# Shaping a minibinder against a Uma2 family endonuclease

Our target is a Uma2 family endonuclease from Fibrella, or possibly one domain of it: METAVEQRVYTVEEYLTFEETAELRHEFVDGHLVDMAGESIVANMIALNLAVFFKATLRGQPYITLTHEVKLKVNEKRRYRYPDLMVVPATARRETHMVTEAVLVAEITSESTIETDTHSKLLEYSSLPSVQCYLIIAQTEPLVEAYIRRGDAWEYKPFRAVTDSVTIPALNLTLALTDLYEGIFQ

We start from this 66-residue minibinder: MSEEEEIEEARERRKEITEELSKVLDEVLKSSGDNGNYSVIITIDSEEDEDGIPYYSVDLEFVTSN

The predicted pose of the binder on its target:
Amino acid sequence: METAVEQRVYTVEEYLTFEETAELRHEFVDGHLVDMAGESIVANMIALNLAVFFKATLRGQPYITLTHEVKLKVNEKRRYRYPDLMVVPATARRETHMVTEAVLVAEITSESTIETDTHSKLLEYSSLPSVQCYLIIAQTEPLVEAYIRRGDAWEYKPFRAVTDSVTIPALNLTLALTDLYEGIFQ
Amino acid sequence: MSEEEEIEEARERRKEITEELSKVLDEVLKSSGDNGNYSVIITIDSEEDEDGIPYYSVDLEFVTSN
């Protein structure tokens, strides 16, 4: 849920300073702080399954897997996001709480329908050349919507059979929905 | 036009693009259960206005089975 806090407009410097000591995380959208919704148990379990998958399959390779509460600088002046999970190059330039690139971004949605706000983040991630894969993962049913970068374009494909697998070319990996949803719908 | 008005205009245009995208993706999602193997190719181009506000244009191509 992306609802702007209706208090005031912040500069980026004000936001970054505020965020250092804030008790809750806020995304930055064109001068507005957007509260991050609380995470459900189901979403937490899916994020854990996904993190375990990447940690195991990328072992020994120059990638790190990051979960909640790490900022992605999407646009220095306009957009800072907190994706549910990221895979970033180990050589990526980073600060203590923030990265400026990612190879893969994943969002675990609280709604079972196509969410225009979550899908619209593709526009933002397209501006980061490093991002090669954007996954939208449903928590109410087995459904992964994958955006795979192909040159100057993106290919969208939904995967909704539990026996489906998502190929992630940039990482040379295949993610089985049975692994992603282990322990969730049974 | 003020920066606030430009931001709002950009939000409206982004909303229109997002609604078009959602409509096409919903069609693909519904078709995925009919033994169809569909995907969408999405080409995104962006420009920034004088104030650094990004404006997007999107081209969508519905594709069957590759």
């Amino acid at each position: 849920m992306e609802t702007a806090v209706e208090q005031r407009v912040y500069t980026v410097e004000e936001y970054l300073t505020f965020e250092e000591t804030a008790e809750l995380r806020h995304e930055f959208v064109d001068g507005h702080l957007v509260d991050m919704a609380g995470e459900s148990i189901v979403a937490n379990m899916i994020a854990l399954n996904l993190a375990v998958f990447f940690k195991a399959t990328l072992r020994g390779q120059p990638y790190i897997t990051l979960t909640h509460e790490v900022k992605l600088k999407v646009n220095e002046k306009r957009r800072y996001r907190y994706p549910d999970l990221m895979v970033v190059p180990a050589t990526a330039r980073r600060e203590t709480h923030m990265v400026t690139e990612a190879v893969l971004v994943a969002e675990i949605t609280s709604e079972s329908t196509i969410e225009t706000d979550t899908h619209s983040k593709l526009l933002e991630y397209s501006s980061l050349p490093s991002v090669q894969c954007y996954l939208i993962i449903a928590q109410t049913e087995p459904l992964v919507e994958a955006y795979i970068r192909r040159g100057d374009a993106w290919e969208y494909k939904p995967f909704r059979a539990v026996t489906d697998s998502v190929t992630i070319p940039a990482l040379n990996l295949t993610l089985a929905l049975t692994d992603l949803y282990e322990g969730i719908f049974q | 036009m003020s920066e606030e008005e430009e931001i709002e205009e950009a939000r409206e245009r982004r909303k229109e693009i997002t609604e078009e995208l959602s409509k096409v993706l919903d069609e693909v999602l519904k078709s995925s259960g009919d033994n169809g193997n569909y995907s969408v190719i999405i080409t995104i181009d962006s420009e920034e206005d004088e104030d650094g506000i990004p404006y997007y244009s999107v081209d969508l191509e519905f594709v069957t089975s590759n």

Every structure and outcome here is a computed prediction, untested by experiment.

The site has two parts. The binder's first strand pairs with a target strand, with backbone hydrogen bonds from binder Val40 and Ile42 to target Tyr156 and Trp154. Alongside, the binder's helix lies against a target helix bearing Thr116, His119, Ser120 and Leu123. At the edge, binder Glu3 forms a salt bridge with target Arg78.

Each round makes swaps in the parent sequence, our best design so far.

## Round 1

With Leu25Val and Gly52Trp, the binder's predicted hold on the target loosens. Val25 keeps leucine's contacts with target His119 and Tyr156. Trp52, in the second strand, settles against target Arg78, while binder Glu3 loses its bridge to that arginine. The bulky ring may disturb this edge, though neither swap is tested alone.

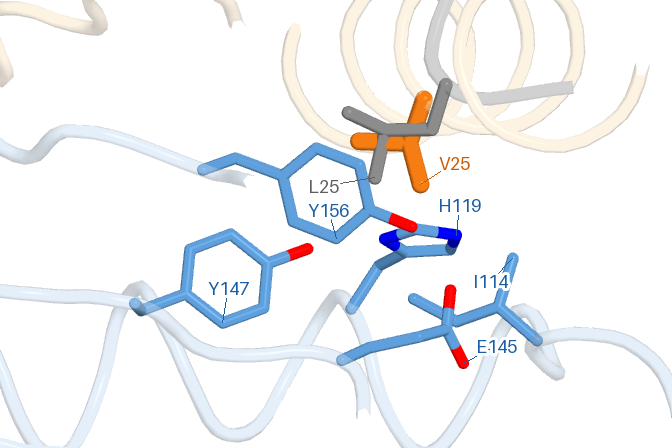
Leu25Val near target His119 and Tyr156, with the old side chain gray, the new one orange and target residues blue. In every panel, a dashed line is a polar contact in that particular model; the discussion ignores those that don't recur across predictions.

## Round 2

If we apply Thr18His, Ser22Leu, Ile41Arg and Thr43Asn, predicted binding falls sharply. No reliable complex emerges, so we have no new contacts to read. Binder Thr18 sat against target Thr116 and Ser120, and Ile41 against target Glu155. Larger replacements may fit poorly there.

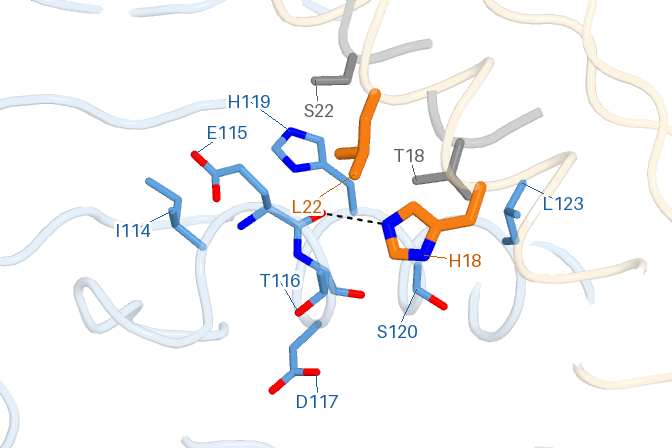
Thr18His and Ser22Leu beside target Thr116, His119 and Ser120.

## Round 3

Assuming the binder acquires Leu25Ile, Asn37Glu, Ile53Gln and Tyr56Val, the modelled complex is much less stable. Ile25 retains its neighbors, and loop position 37 stays clear of the target. In the second strand, however, Gln53 lets go of target Arg78, and Val56 only grazes target Leu123, which tyrosine covered. That lost packing is a plausible cause.

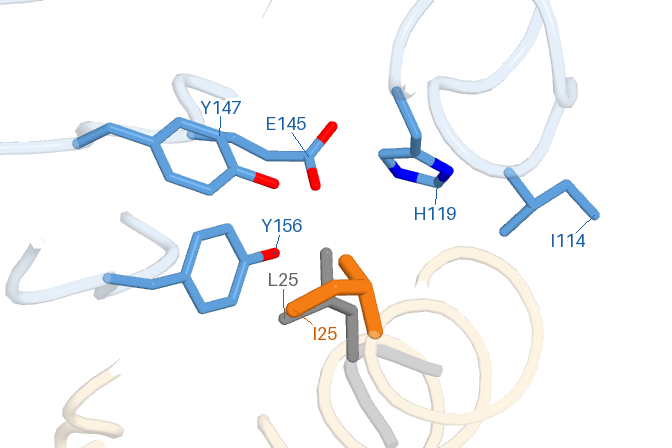
Leu25Ile among target His119, Tyr147 and Tyr156.

## Round 4

With Leu25Asn and Ile44Val, the binder may well bind about as before, by prediction. Asn25 hydrogen-bonds to target His119 and Tyr147, perhaps repaying the lost hydrophobic surface. The shorter Val44 gives up target Leu122 but keeps Leu123 and Ser126. The parent sequence stands.

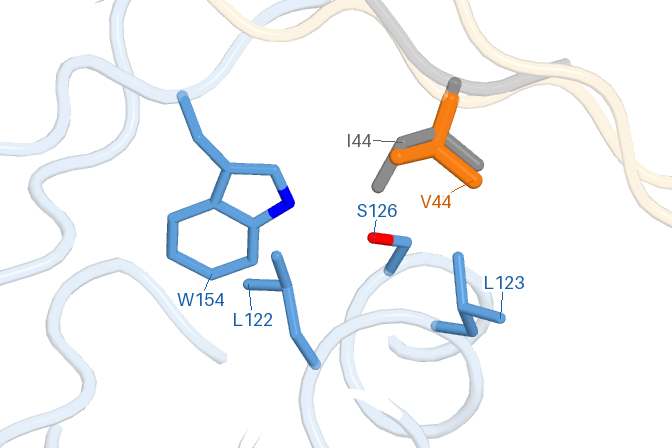
Ile44Val facing target Leu122, Leu123 and Ser126.

## Round 5

The variant with Arg14Gly, Leu29Ile, Ser32His and Ile42Lys is predicted to lower affinity greatly. Its placement on the target is uncertain, but the old contacts suggest two hazards. Glycine removes Arg14's salt bridge to target Glu124 and tends to destabilize helices. Lysine puts a charge where Ile42 nestled against target Leu122 and Tyr147.

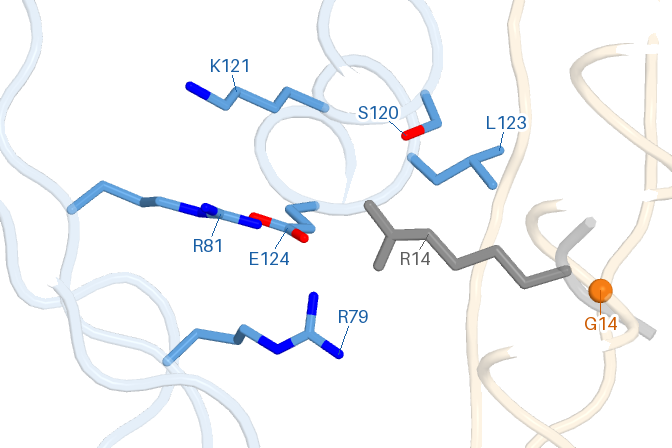
Arg14Gly, laid onto the earlier design's pose, near target Ser120, Leu123 and Glu124.

## Round 6

It seems that Val40Gln and Val58Ala together are strongly unfavorable to predicted binding. Gln40 keeps both the backbone bond and the packing with target Tyr156, while Ala58 loses a glancing touch on target Leu123. Binder Ile42 also slips off target Leu122. Perhaps a long polar side chain suits the strand pairing less than compact valine does.

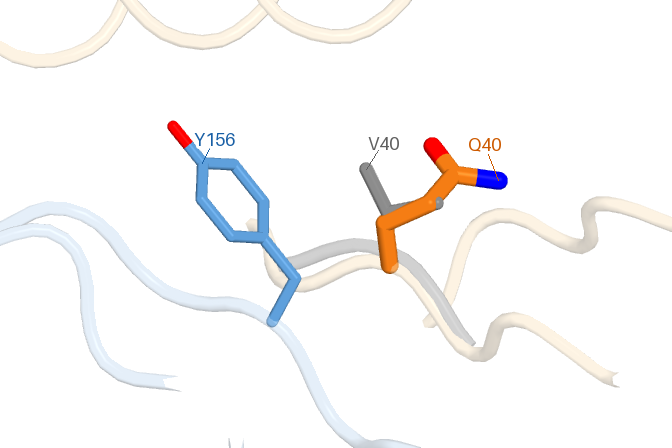
Val40Gln beside target Tyr156.

## Round 7

With Leu21Val, Ser22Asn, Leu25Phe and Glu48Asp, the modelled hold loosens considerably. Phe25 trades target Tyr156 for Leu122, and Val21 meets target Leu123, while positions 22 and 48 remain marginal. Binder Arg14 loses its contacts with target Ser120. The larger ring may seat the helix differently.

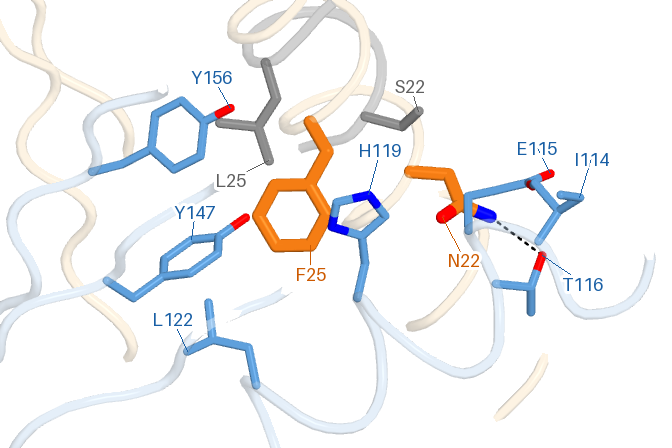
Leu25Phe and Ser22Asn near target Thr116, His119, Leu122 and Tyr156.

## Round 8

If we apply Tyr38Ala and Thr43His, predicted binding goes up. Both lie in the first strand. His43 rests on target Ala153, which threonine only brushed, and Ala38 sheds a ring that made little contact with target Lys157 and Pro158. The added packing may help, though the credit is shared. Both swaps enter the parent sequence.

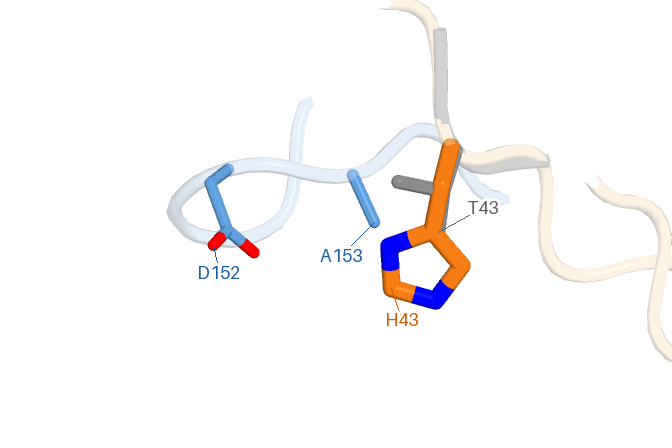
Thr43His next to target Asp152 and Ala153.

## Round 9

Assuming the binder acquires Ser22Leu and Pro54Val, the complex is predicted to be more stable. Serine scarcely reached target Thr116, whereas Leu22 covers both Thr116 and His119, probably improving the fit between the helices. Val54 only skims target Asn75, though valine generally suits strands better than proline. Binder Arg14 gives up its hydrogen bonds to target Ser120 and bridges to Asp30.

We keep both swaps. Leu22 also appeared in round 2, so that loss probably involved its companions.

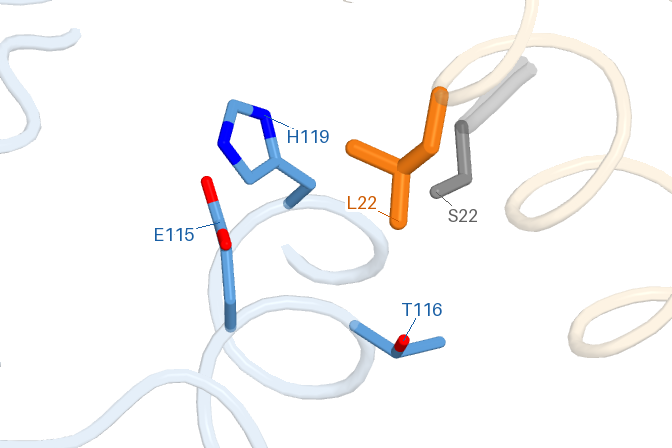
Ser22Leu beside target Glu115, Thr116 and His119.

## Round 10

With Ile7Gln, Leu21Gln, Asn37Asp and Ile42Met, the binder may well bind far less avidly, the prediction suggests. Met42 preserves isoleucine's contacts, but Gln7 leaves target Asp30, and positions 21 and 37 lose their faint touches. The binder shifts, and its Arg14 parts from target Asp30. Replacing two hydrophobic helix residues with polar ones may unseat it.

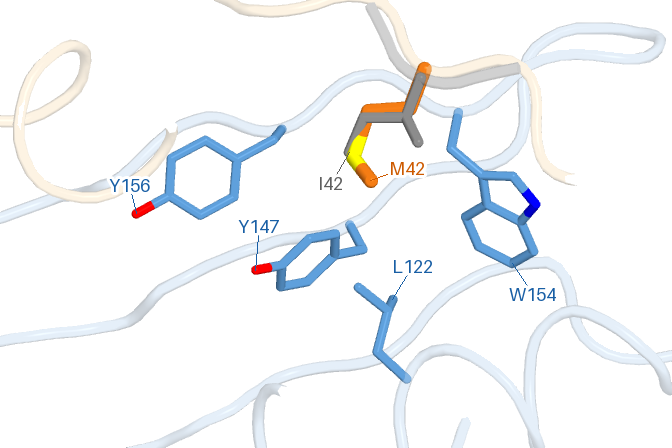
Ile42Met among target Leu122, Tyr147 and Trp154.

## Round 11

The variant with Arg11Tyr and Glu19Tyr is predicted to lower affinity severely. No dependable binding arrangement appears. Both helix positions had little or no target contact, so the contacts leave this unexplained.

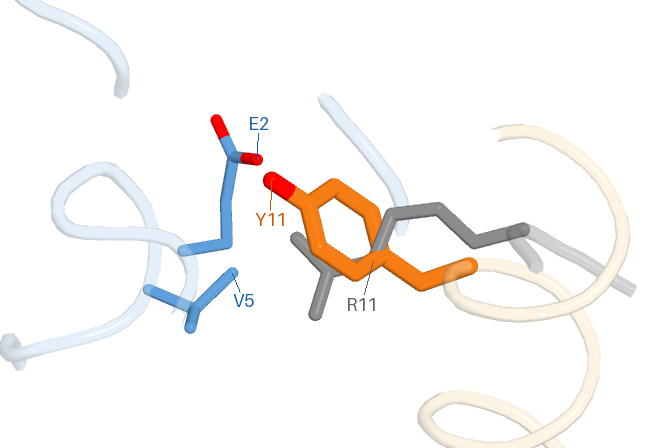
Arg11Tyr, laid onto the earlier design's pose, with target Glu2 and Val5.

## Round 12

It seems that Glu3Val and Asp51Ile are of little consequence for predicted binding. Val3 forfeits the salt bridge to target Arg78, suggesting that this peripheral pair is dispensable. Loop residue 51 still bonds to Arg78 through its backbone, which isoleucine can do as well as aspartate. Neither swap is retained.

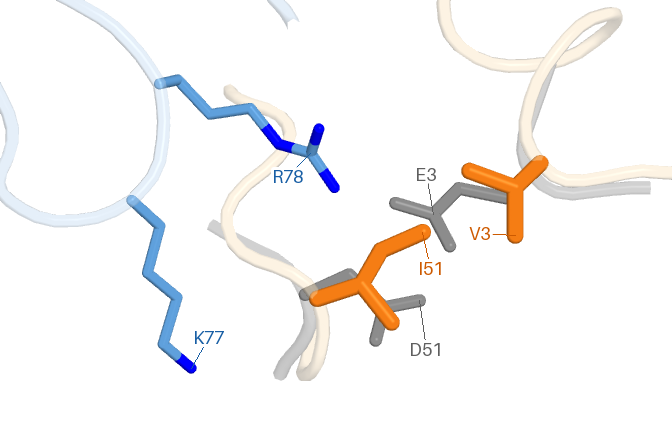
Asp51Ile and Glu3Val near target Lys77 and Arg78.

## Round 13

With Glu3Lys, Arg14Lys, Ile17Met and Thr18Glu, the predicted hold loosens greatly. Lys14 bridges to target Glu124 instead of Asp30, while Lys3 and Met17 make no lasting contact. Glu18 keeps only target Ser120, losing Thr116 and His119. A long charged side chain may fit badly where threonine sat snugly.

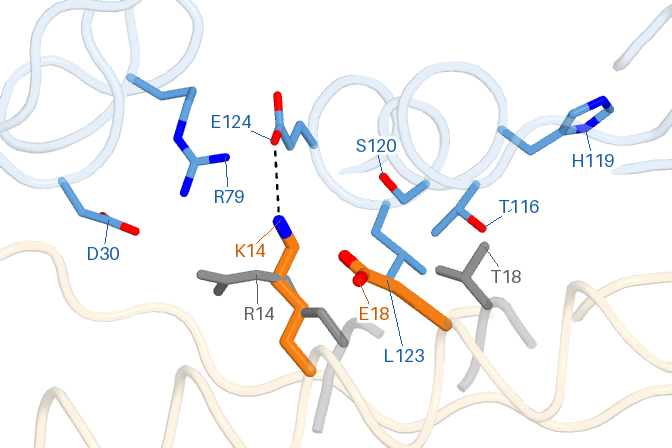
Arg14Lys and Thr18Glu with target Asp30, Thr116, His119, Ser120 and Glu124.

## Round 14

If we apply Leu21Asp and Ile41Val, predicted binding drops steeply. Asp21 loses leucine's light contact with target Leu122 and Tyr147, and Val41 no longer lies against target Glu155. As in round 10, a polar residue at 21 accompanies a shift of the binder, hinting that leucine helps seat the helix.

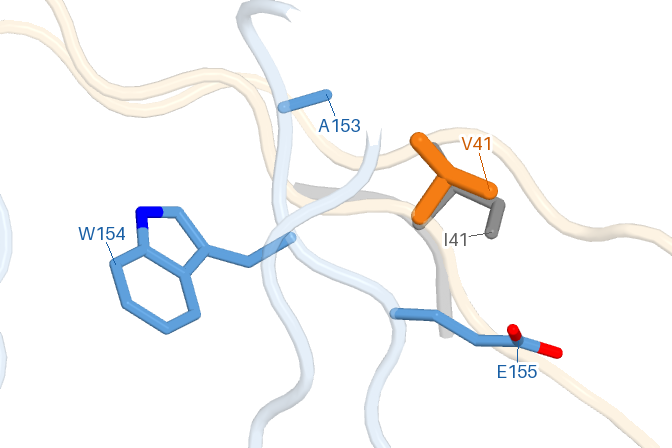
Ile41Val across from target Ala153, Trp154 and Glu155.

## Round 15

Assuming the binder acquires Thr18Gln and Ser39His, the modelled complex is less stable. Gln18 gains hydrogen bonds to target Thr116 and Asp117 but stops packing on His119. In the strand, His39 loses serine's hydrogen bond to target Glu155 and its contact with Lys157. The new bonds apparently fail to repay these losses.

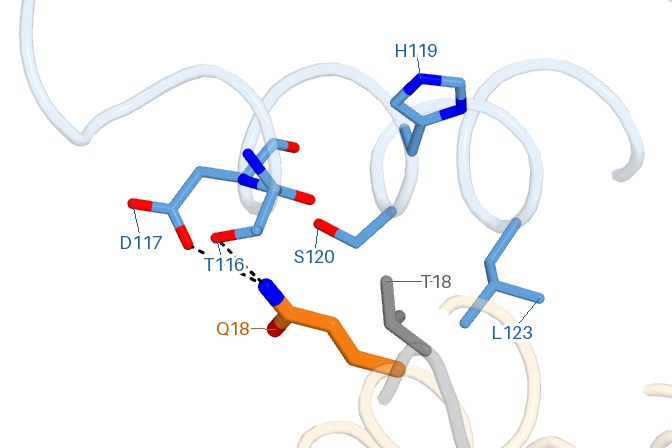
Thr18Gln near target Thr116, Asp117 and His119.

## Round 16

With Glu3Val, Leu25Val, Leu29Arg and Val58Ala, the binder may well bind more avidly, according to the prediction. Leu29 rested on target Pro158. Arg29 instead forms salt bridges with target Glu115 and Glu145, despite the like charge of target Arg160 nearby. Val25 stays on target Tyr156, while Val3 and Ala58 contribute little contact.

The new bridges are the likeliest explanation, though the arginine is never tested alone. Val25 and Ala58 appeared in rounds 1 and 6, which casts more suspicion on Trp52 and Gln40. All four swaps are kept.

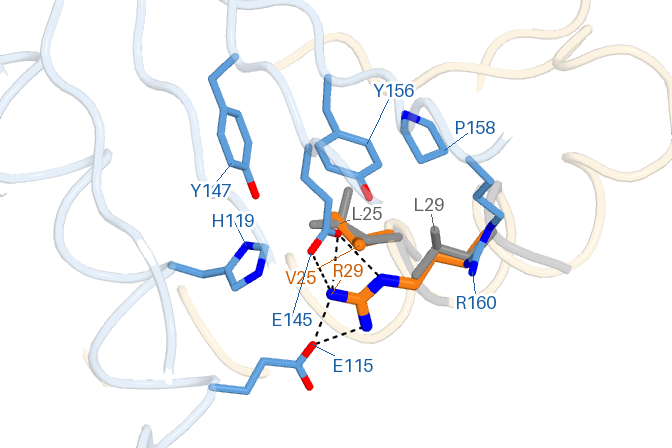
Leu29Arg and Leu25Val with target Glu115, Glu145, Tyr156 and Arg160.

## The resulting design

Our best design combines the swaps of rounds 8, 9 and 16: MSVEEEIEEARERRKEITEELLKVVDEVRKSSGDNGNASVIIHIDSEEDEDGIVYYSADLEFVTSN

It is predicted to bind far better than the starting design, with a confidently modelled interface.

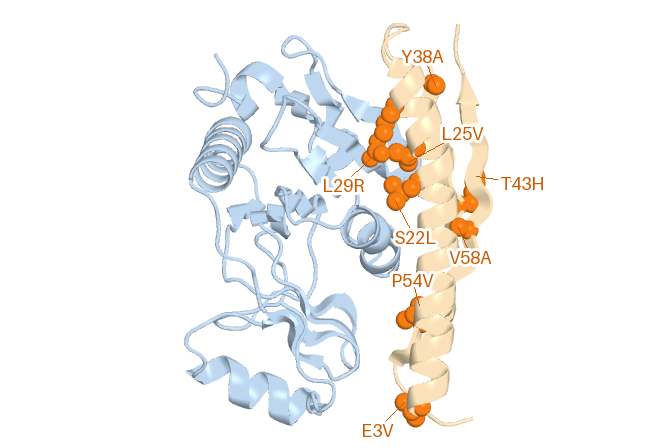
The whole final complex, with the target pale blue, the binder pale orange and side chains that differ from the start as orange spheres.

## What this target wants

The predictions favor a strand paired with target Trp154 and Tyr156, carrying branched hydrophobic side chains at binder positions 40, 41, 42 and 44. They also favor serine at 39 to bond with target Glu155, histidine at 43 over target Ala153, and, in the second strand, tyrosine at 56 against target Leu123.

Along the binder's helix, they favor compact threonine at 18 and leucine at 22 against target Thr116 and His119, leucine at 21 on target Tyr147, and a modest side chain at 25 on target Tyr156. Arginines flank this patch, with 14 reaching target Asp30 and 29 reaching target Glu115 and Glu145.

The predictions disfavor longer side chains at binder position 18, polar ones at 21 or 40, a charge at 41 or 42, large rings at 25 or 52, and replacing Arg14. Because the swaps always come in groups, each of these preferences remains an inference.